Target, a protein-disulfide reductase from Ecdysozoa: MGNTANSNSKQPATSAAQMSVDPKGKNMSLLAGVKLEKRDKTLVDATEALAGKAVGFYFSAHWCPPCRGFTPILKDFYEEVEDEFEVVFVSFDRSESDLKMYMSEHGDWYHIPYGNDAIKELSTKYGVSGIPALIIVKPDGTEVTKDGRNDVQNGKDPKATVAKWKA

Starting design, a minibinder of 74 residues: QITPNGMSDAELRERILQGMYNRMMVTFLLYADENPEFARMAERLDRIHAAGDDEELVRLYREFLPVLRRFRAQ

Structure prediction before any mutation:
Amino acid sequence: MGNTANSNSKQPATSAAQMSVDPKGKNMSLLAGVKLEKRDKTLVDATEALAGKAVGFYFSAHWCPPCRGFTPILKDFYEEVEDEFEVVFVSFDRSESDLKMYMSEHGDWYHIPYGNDAIKELSTKYGVSGIPALIIVKPDGTEVTKDGRNDVQNGKDPKATVAKWKA
Amino acid sequence: QITPNGMSDAELRERILQGMYNRMMVTFLLYADENPEFARMAERLDRIHAAGDDEELVRLYREFLPVLRRFRAQ
């Protein structure tokens, strides 16, 4: 069941209000006011883009050989589950042009715009000290695992994997 | 030689060097806005890596570890 309509969830009104009610302290607050970007340069508010989905923060860069090896695996996984799971590429590329060039190898997911403070904020929040890293959070922003790479590579059923993350 | 995990000494060495490069580059890029020298160190690291100078890569990594510790202690 591919979700060809990237029309987002029906939850139009109150994602920001739910975050401001502070369920478990700043779950997705780091992305409040951040616009996520697609390869085609479409910009979408992060709260709208990620609503109702498990989120994989994918810390990666083109200069990183194991990243380039993992990206196609994540892409194949994502294509099975994009209606319930979203990827946000958090780039450690050294220029905007390198970031954009690397995206040609990516799935049709979001990235944090080059130069946005959220890159550092997310990296420090999750303690990223090497890449690739795939940090999985629930729709409410609660961290599920820092080992999302292993779950993606070892799982035989992407739908079951995402259901487990969201449970 | 083959390690207990079935990895040759050459494969293990390459994995370690790649990890050193990765960890340094991530740190340099992540904190370059607060530490202008980290941008220069990222460029130095790229030159070392492009030259295949593994001894200098390890030397840079050893130089980097105390800096990382002081930085994280703040």

The site is built largely from target loops, which carry W63, F92, R94 and the stretch from V128 to I131. Helices add P65, P66, I119, K120 and S123. The starting binder lays its first helix across this surface, with Y21 and M25 against target W63 and with N22, V26, L29 and L30 following along the same face. Binder D33 and E34, in the next loop, form salt bridges with target K120, and D46 in the second helix forms one with target R94.

All structures and binding effects here come from computation rather than measurement. Each round makes one replacement in the parent, the best binder so far.

## Round 1: Q18E

With Q18E in place, predicted binding rises. This first-helix position rests against target P66 as either glutamine or glutamate. The replacement adds a negative charge with little change of shape, but no new salt bridge appears, so the contacts leave the gain unexplained. E18 is carried forward.

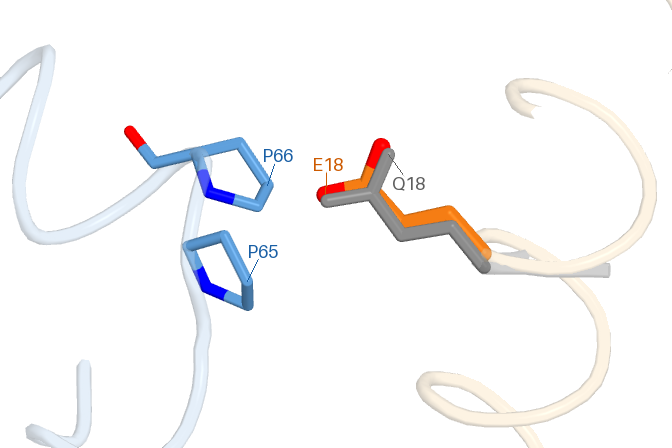
Q18E beside target P65 and P66, with the old side chain in gray, the new one in orange and target residues in blue. Only one of the repeated predictions is pictured each time, with dashes for its possible hydrogen bonds; the discussion ignores those that don't recur across predictions.

## Round 2: L29F

The binder is changed by L29F, and what follows is enhanced binding in the model. Leucine, late in the first helix, touches target W63, F92 and R94. Phenylalanine leaves W63, keeps the others and reaches target D93 and I119. Binder L30 trades its packing against target K120 for a backbone hydrogen bond, and binder A42 meets target R94. The broad, flat ring probably covers this patch more fully. F29 joins the parent.

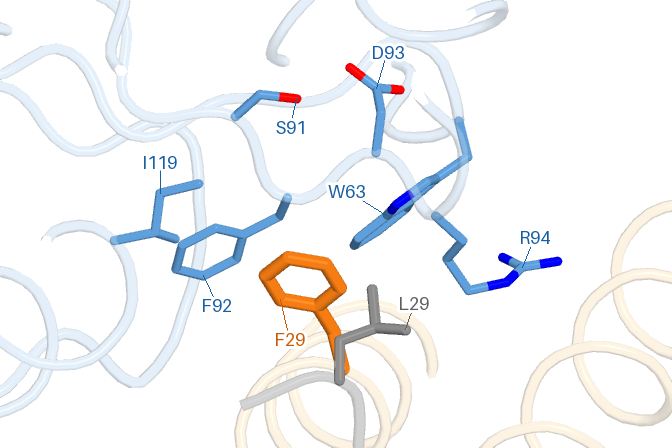
L29F among target W63, F92, D93, R94 and I119.

## Round 3: F29W

Consider F29W. Relative to the parent, predicted affinity is lowered. Of phenylalanine's target partners, F92, D93, R94 and I119, tryptophan retains only F92. Binder Y31 and E34 also lose target K120, although L30 now leans on it. The double ring seems too bulky to settle where the single ring does, and F29 stays.

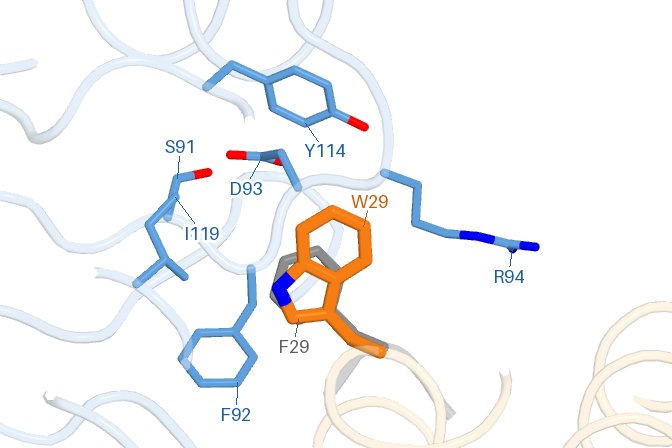
F29W with target F92, D93, R94, Y114 and I119.

## Round 4: D9E

With D9E in place, computed binding stays about level. Neither acid makes lasting contact with the target from this early part of the first helix, so a longer side chain of the same charge has little to act on. The parent keeps D9.

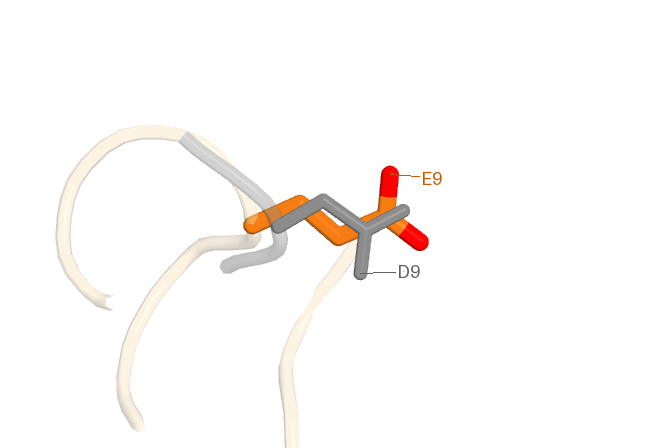
D9E, with no target residue near enough to be drawn.

## Round 5: L30Y

The replacement is L30Y, and the predicted result is impaired binding. Tyrosine preserves leucine's contacts with target F92 and S123 and the backbone hydrogen bond to K120, and adds hydrogen bonds to the target backbone at S123 and V128. Elsewhere, binder Y31 and E34 part from target K120, and binder A42 from target R94. Making room for the ring may cost more than the new bonds return. L30 stays.

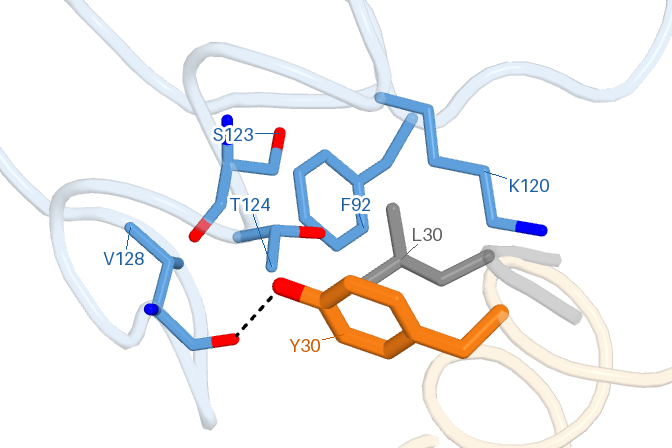
L30Y near target F92, K120, S123 and V128.

## Round 6: N22H

Consider N22H, which lowers modelled affinity relative to the parent. Asparagine, midway along the first helix, lies against target I131 and hydrogen-bonds to its backbone. Histidine does both and also touches target W63. However, binder Y21 loses W63, and binder V26 loses target G130 and I131, suggesting that the ring displaces its neighbours. N22 is retained.

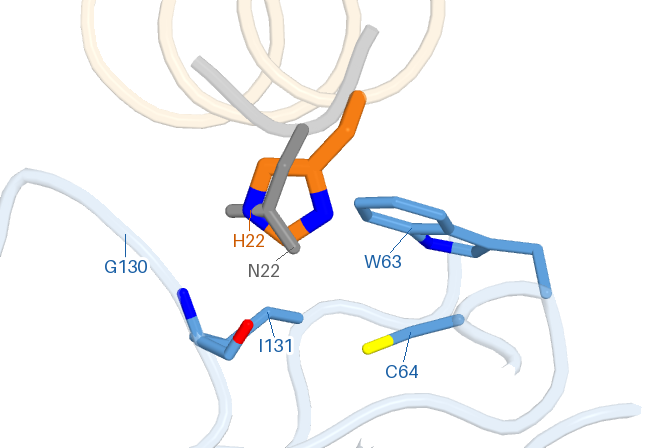
N22H beside target W63, C64, G130 and I131.

## Round 7: N22Y

With N22Y in place, predicted binding falls sharply. Tyrosine keeps asparagine's hold on target I131 and extends to W63 and C64. Further along the helix, binder V26 comes away from target F92 and G130, and binder L30 from target S123. A large ring here plausibly props the helix away from its hydrophobic seat. The parent is unchanged.

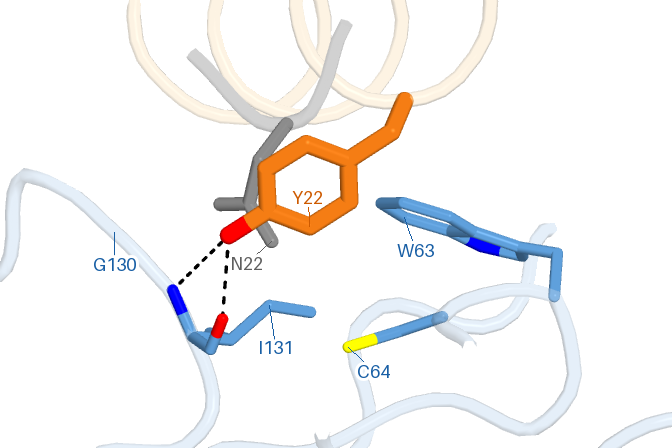
N22Y with target W63, C64, G130 and I131.

## Round 8: N22R

The binder is changed by N22R, and a large impairment of computed binding follows. Arginine still bonds to the backbone of target I131, but its side chain lies along W63, C64 and P66 instead. Binder Y21 loses target W63, and binder A42 loses target R94. Histidine, tyrosine and arginine all keep the hydrogen bond, so asparagine's advantage is probably that it makes the bond in so little space. N22 stays.

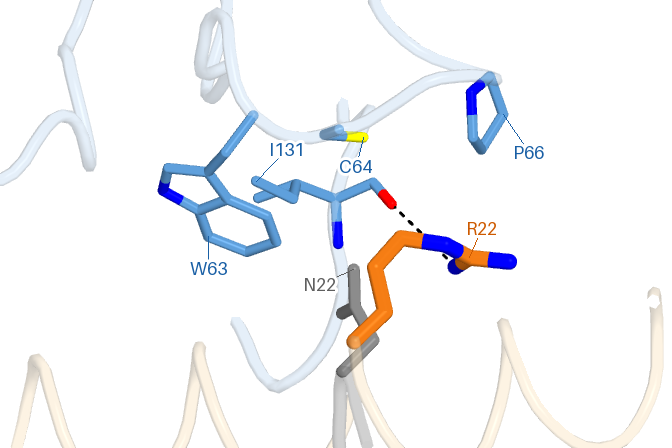
N22R near target W63, C64, P66 and I131, with the old binder laid onto the new pose.

## Round 9: Q74H

Consider Q74H. Predicted affinity is neither clearly raised nor lowered. Glutamine at the binder's C-terminus only grazes target T124, and histidine finds no stable partner. So marginal a contact appears to contribute little, and the parent keeps Q74.

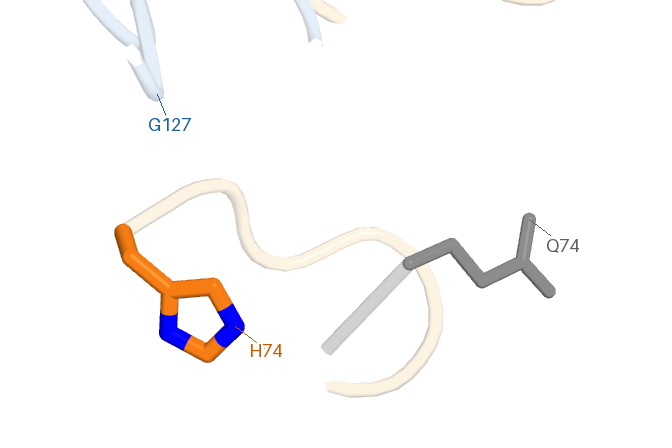
Q74H near target G127, with the old binder superimposed on the new pose.

## Round 10: V26K

With V26K in place, expected binding falls steeply. Valine sits at the centre of the binding face, against target F92, S129, G130 and I131. The lysine variant cannot be placed reliably on the target, so its contacts are unknown. A long, charged side chain is likely a poor match for this close, largely nonpolar spot. V26 stays.

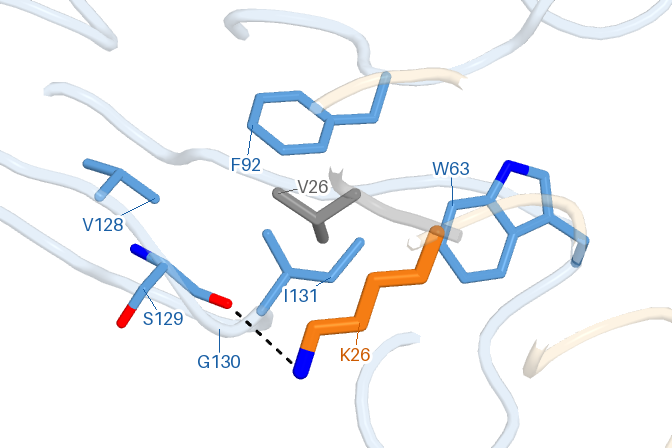
V26K among target F92, S129, G130 and I131.

## Round 11: V26S

The replacement is V26S, and the model gives impaired binding. Serine still reaches target F92 but gives up valine's contacts with S129, G130 and I131. Being small and polar, it probably leaves the space underfilled. Together with lysine, it points to a need for compact hydrophobic bulk, and V26 is retained.

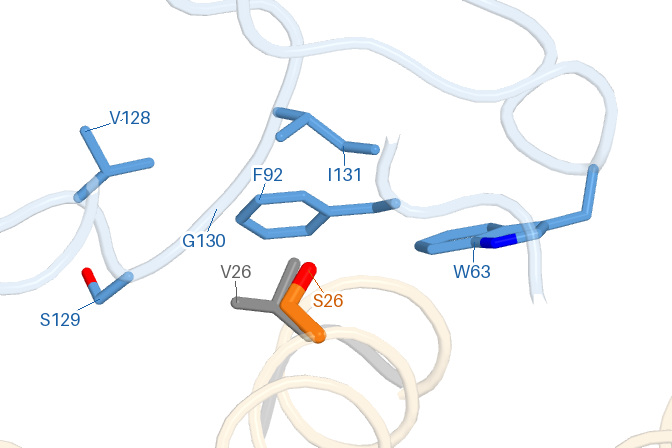
V26S with target F92, S129, G130 and I131.

## Round 12: A42V

Consider A42V. Against the parent, predicted affinity is greatly lowered. Alanine in the second helix sits against target R94, whereas valine only brushes it. Binder F29 loses target I119, and binder L30 loses its backbone hydrogen bond to target K120. New contacts from binder E18 and Y31 to target P65 and T124, respectively, suggest that the branched side chain shifts how the binder sits. A42 stays.

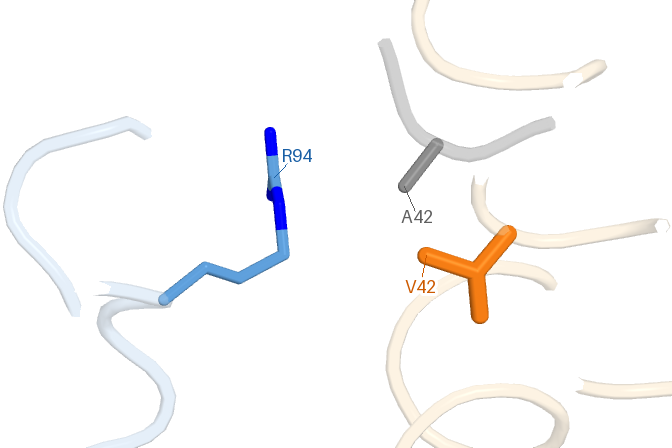
A42V beside target R94.

## Round 13: E34D

With E34D in place, modelled binding rises. The shorter acid, in the loop after the first helix, gives up the salt bridge to target K120 and has no lasting target contact of its own. Binder F29 now lies against K120 and makes a backbone hydrogen bond to it, while L30 loses its equivalent bond. Binder R23 gains target S129; binder Y31 and A42 let go of target K120 and R94, respectively. The benefit may come from this rearrangement around K120, though no single contact can be credited. D34 is carried forward with E18 and F29.

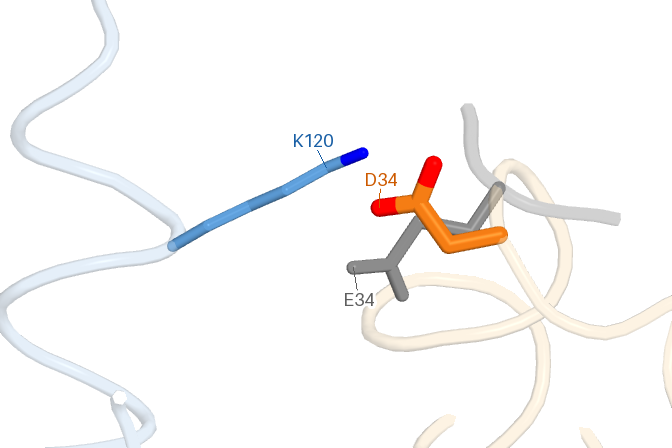
E34D near target K120.

## Round 14: F29L

The binder is changed by F29L, restoring the starting residue, and predicted binding is severely impaired. Phenylalanine in this parent contacts target F92, I119 and K120. Leucine returns to target W63, F92 and R94, and the backbone hydrogen bond to K120 disappears. Binder D33 also loses its salt bridge to K120, and binder R23 leaves target S129. The ring appears to help organise the contacts around it, so F29 stays.

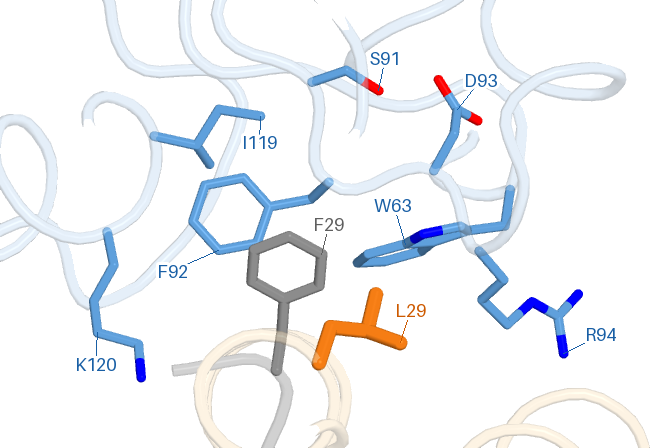
F29L among target W63, F92, R94, I119 and K120.

## Round 15: F29I

Consider F29I. Computed affinity is lowered relative to the parent. Like leucine, isoleucine touches target W63, F92 and R94 and misses I119 and K120. The salt bridge from binder D33 is lost again, but binder Y31 and D34 pick up target K120, which may explain why the setback is smaller than with leucine. The parent keeps F29.

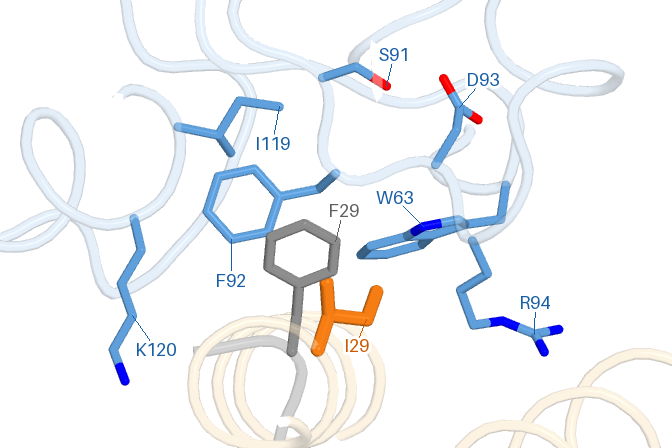
F29I with target W63, F92, R94, I119 and K120.

## Round 16: L30F

With L30F in place, predicted binding falls a long way. Phenylalanine keeps target F92 and S123 and exchanges K120 for V128. Back along the helix, binder N22 and V26 lose their packing against target I131, and binder R23 loses target S129. Both aromatic replacements at position 30, though made in different parents, cost contacts elsewhere, as if a ring were too large here. L30 stays.

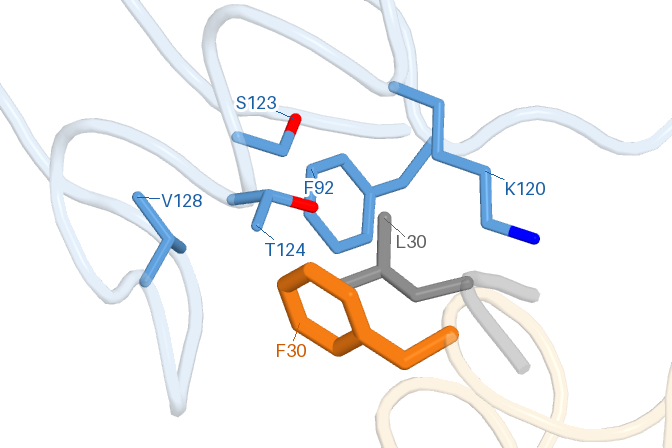
L30F near target F92, K120, S123 and V128.

## Round 17: N5F

The replacement is N5F, and what follows in the model is impaired binding. Neither side chain engages the target steadily from the binder's N-terminal loop. Binder A42 regains target R94, while binder R23 and L30 lose target S129 and K120, respectively. These distant shifts offer no clear explanation. N5 is retained.

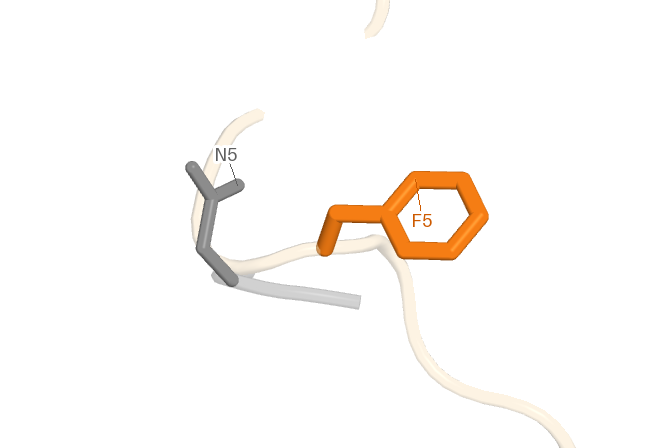
N5F, with the old binder laid onto the new pose and no target residue close enough to be drawn.

## Round 18: F29V

Consider F29V, for which predicted affinity is lower than the parent's. Valine touches target F92 and R94 but lacks phenylalanine's contacts with I119 and K120. As with isoleucine, binder Y31 and D34 take up target K120 while binder D33 releases it. None of the aliphatic residues tried here reaches target I119, which suggests that spanning this patch takes the ring. F29 stays.

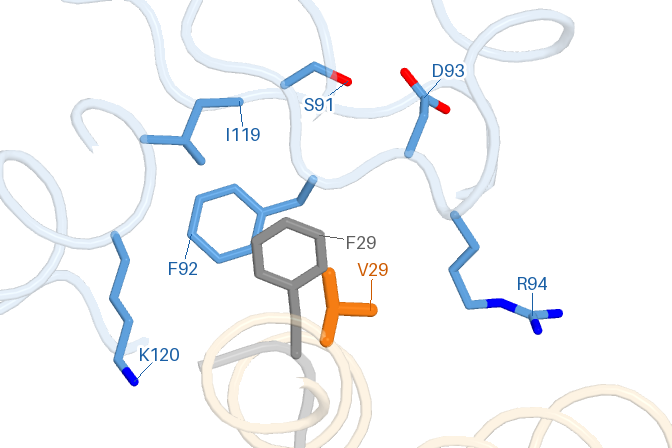
F29V among target F92, R94, I119 and K120.

## The resulting design

The best design overall is the parent from round 13: QITPNGMSDAELRERILEGMYNRMMVTFFLYADDNPEFARMAERLDRIHAAGDDEELVRLYREFLPVLRRFRAQ

It carries Q18E, L29F and E34D. Its predicted binding is far better than that of the starting design, and its interface is modelled with confidence.

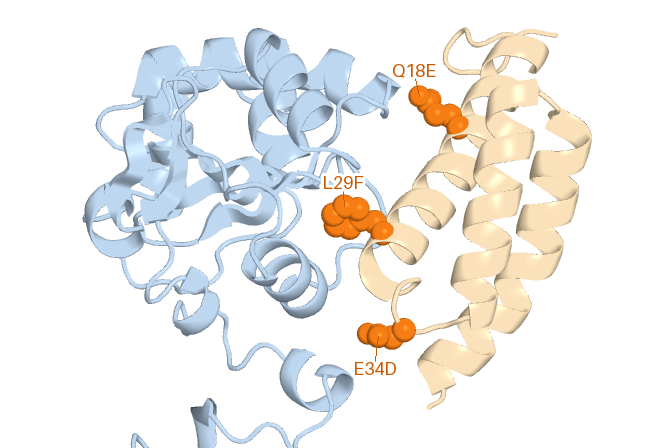
The whole final complex, with the target in pale blue, the binder in pale orange and the side chains changed by Q18E, L29F and E34D as orange spheres.

## What this target wants from a binder

The predictions favor a helix with closely sized hydrophobic side chains gathered around target F92. Binder position 26 is best served by valine, which also lies along target S129 to I131. Position 29 prefers phenylalanine, reaching target I119 and K120, over tryptophan or the aliphatic residues tried. Position 30 prefers leucine to an aromatic ring. Beside this core, a compact asparagine at 22 bonds to the backbone of target I131, and position 42 does better as alanine than as valine.

Around the edge, binder Y21 and M25 cover target W63, while binder D33 and D46 pair with target K120 and R94, respectively; no round tests replacements at these positions. Glutamate is favored at binder position 18, next to target P65 in the final model, and aspartate at 34, although no direct contact accounts for either preference.

The predictions argue against extra bulk at binder positions 22, 30 and 42, and against a charged or small polar residue at 26. A replacement is best judged across the whole interface, because a side chain that gains contacts of its own can cost its neighbours theirs.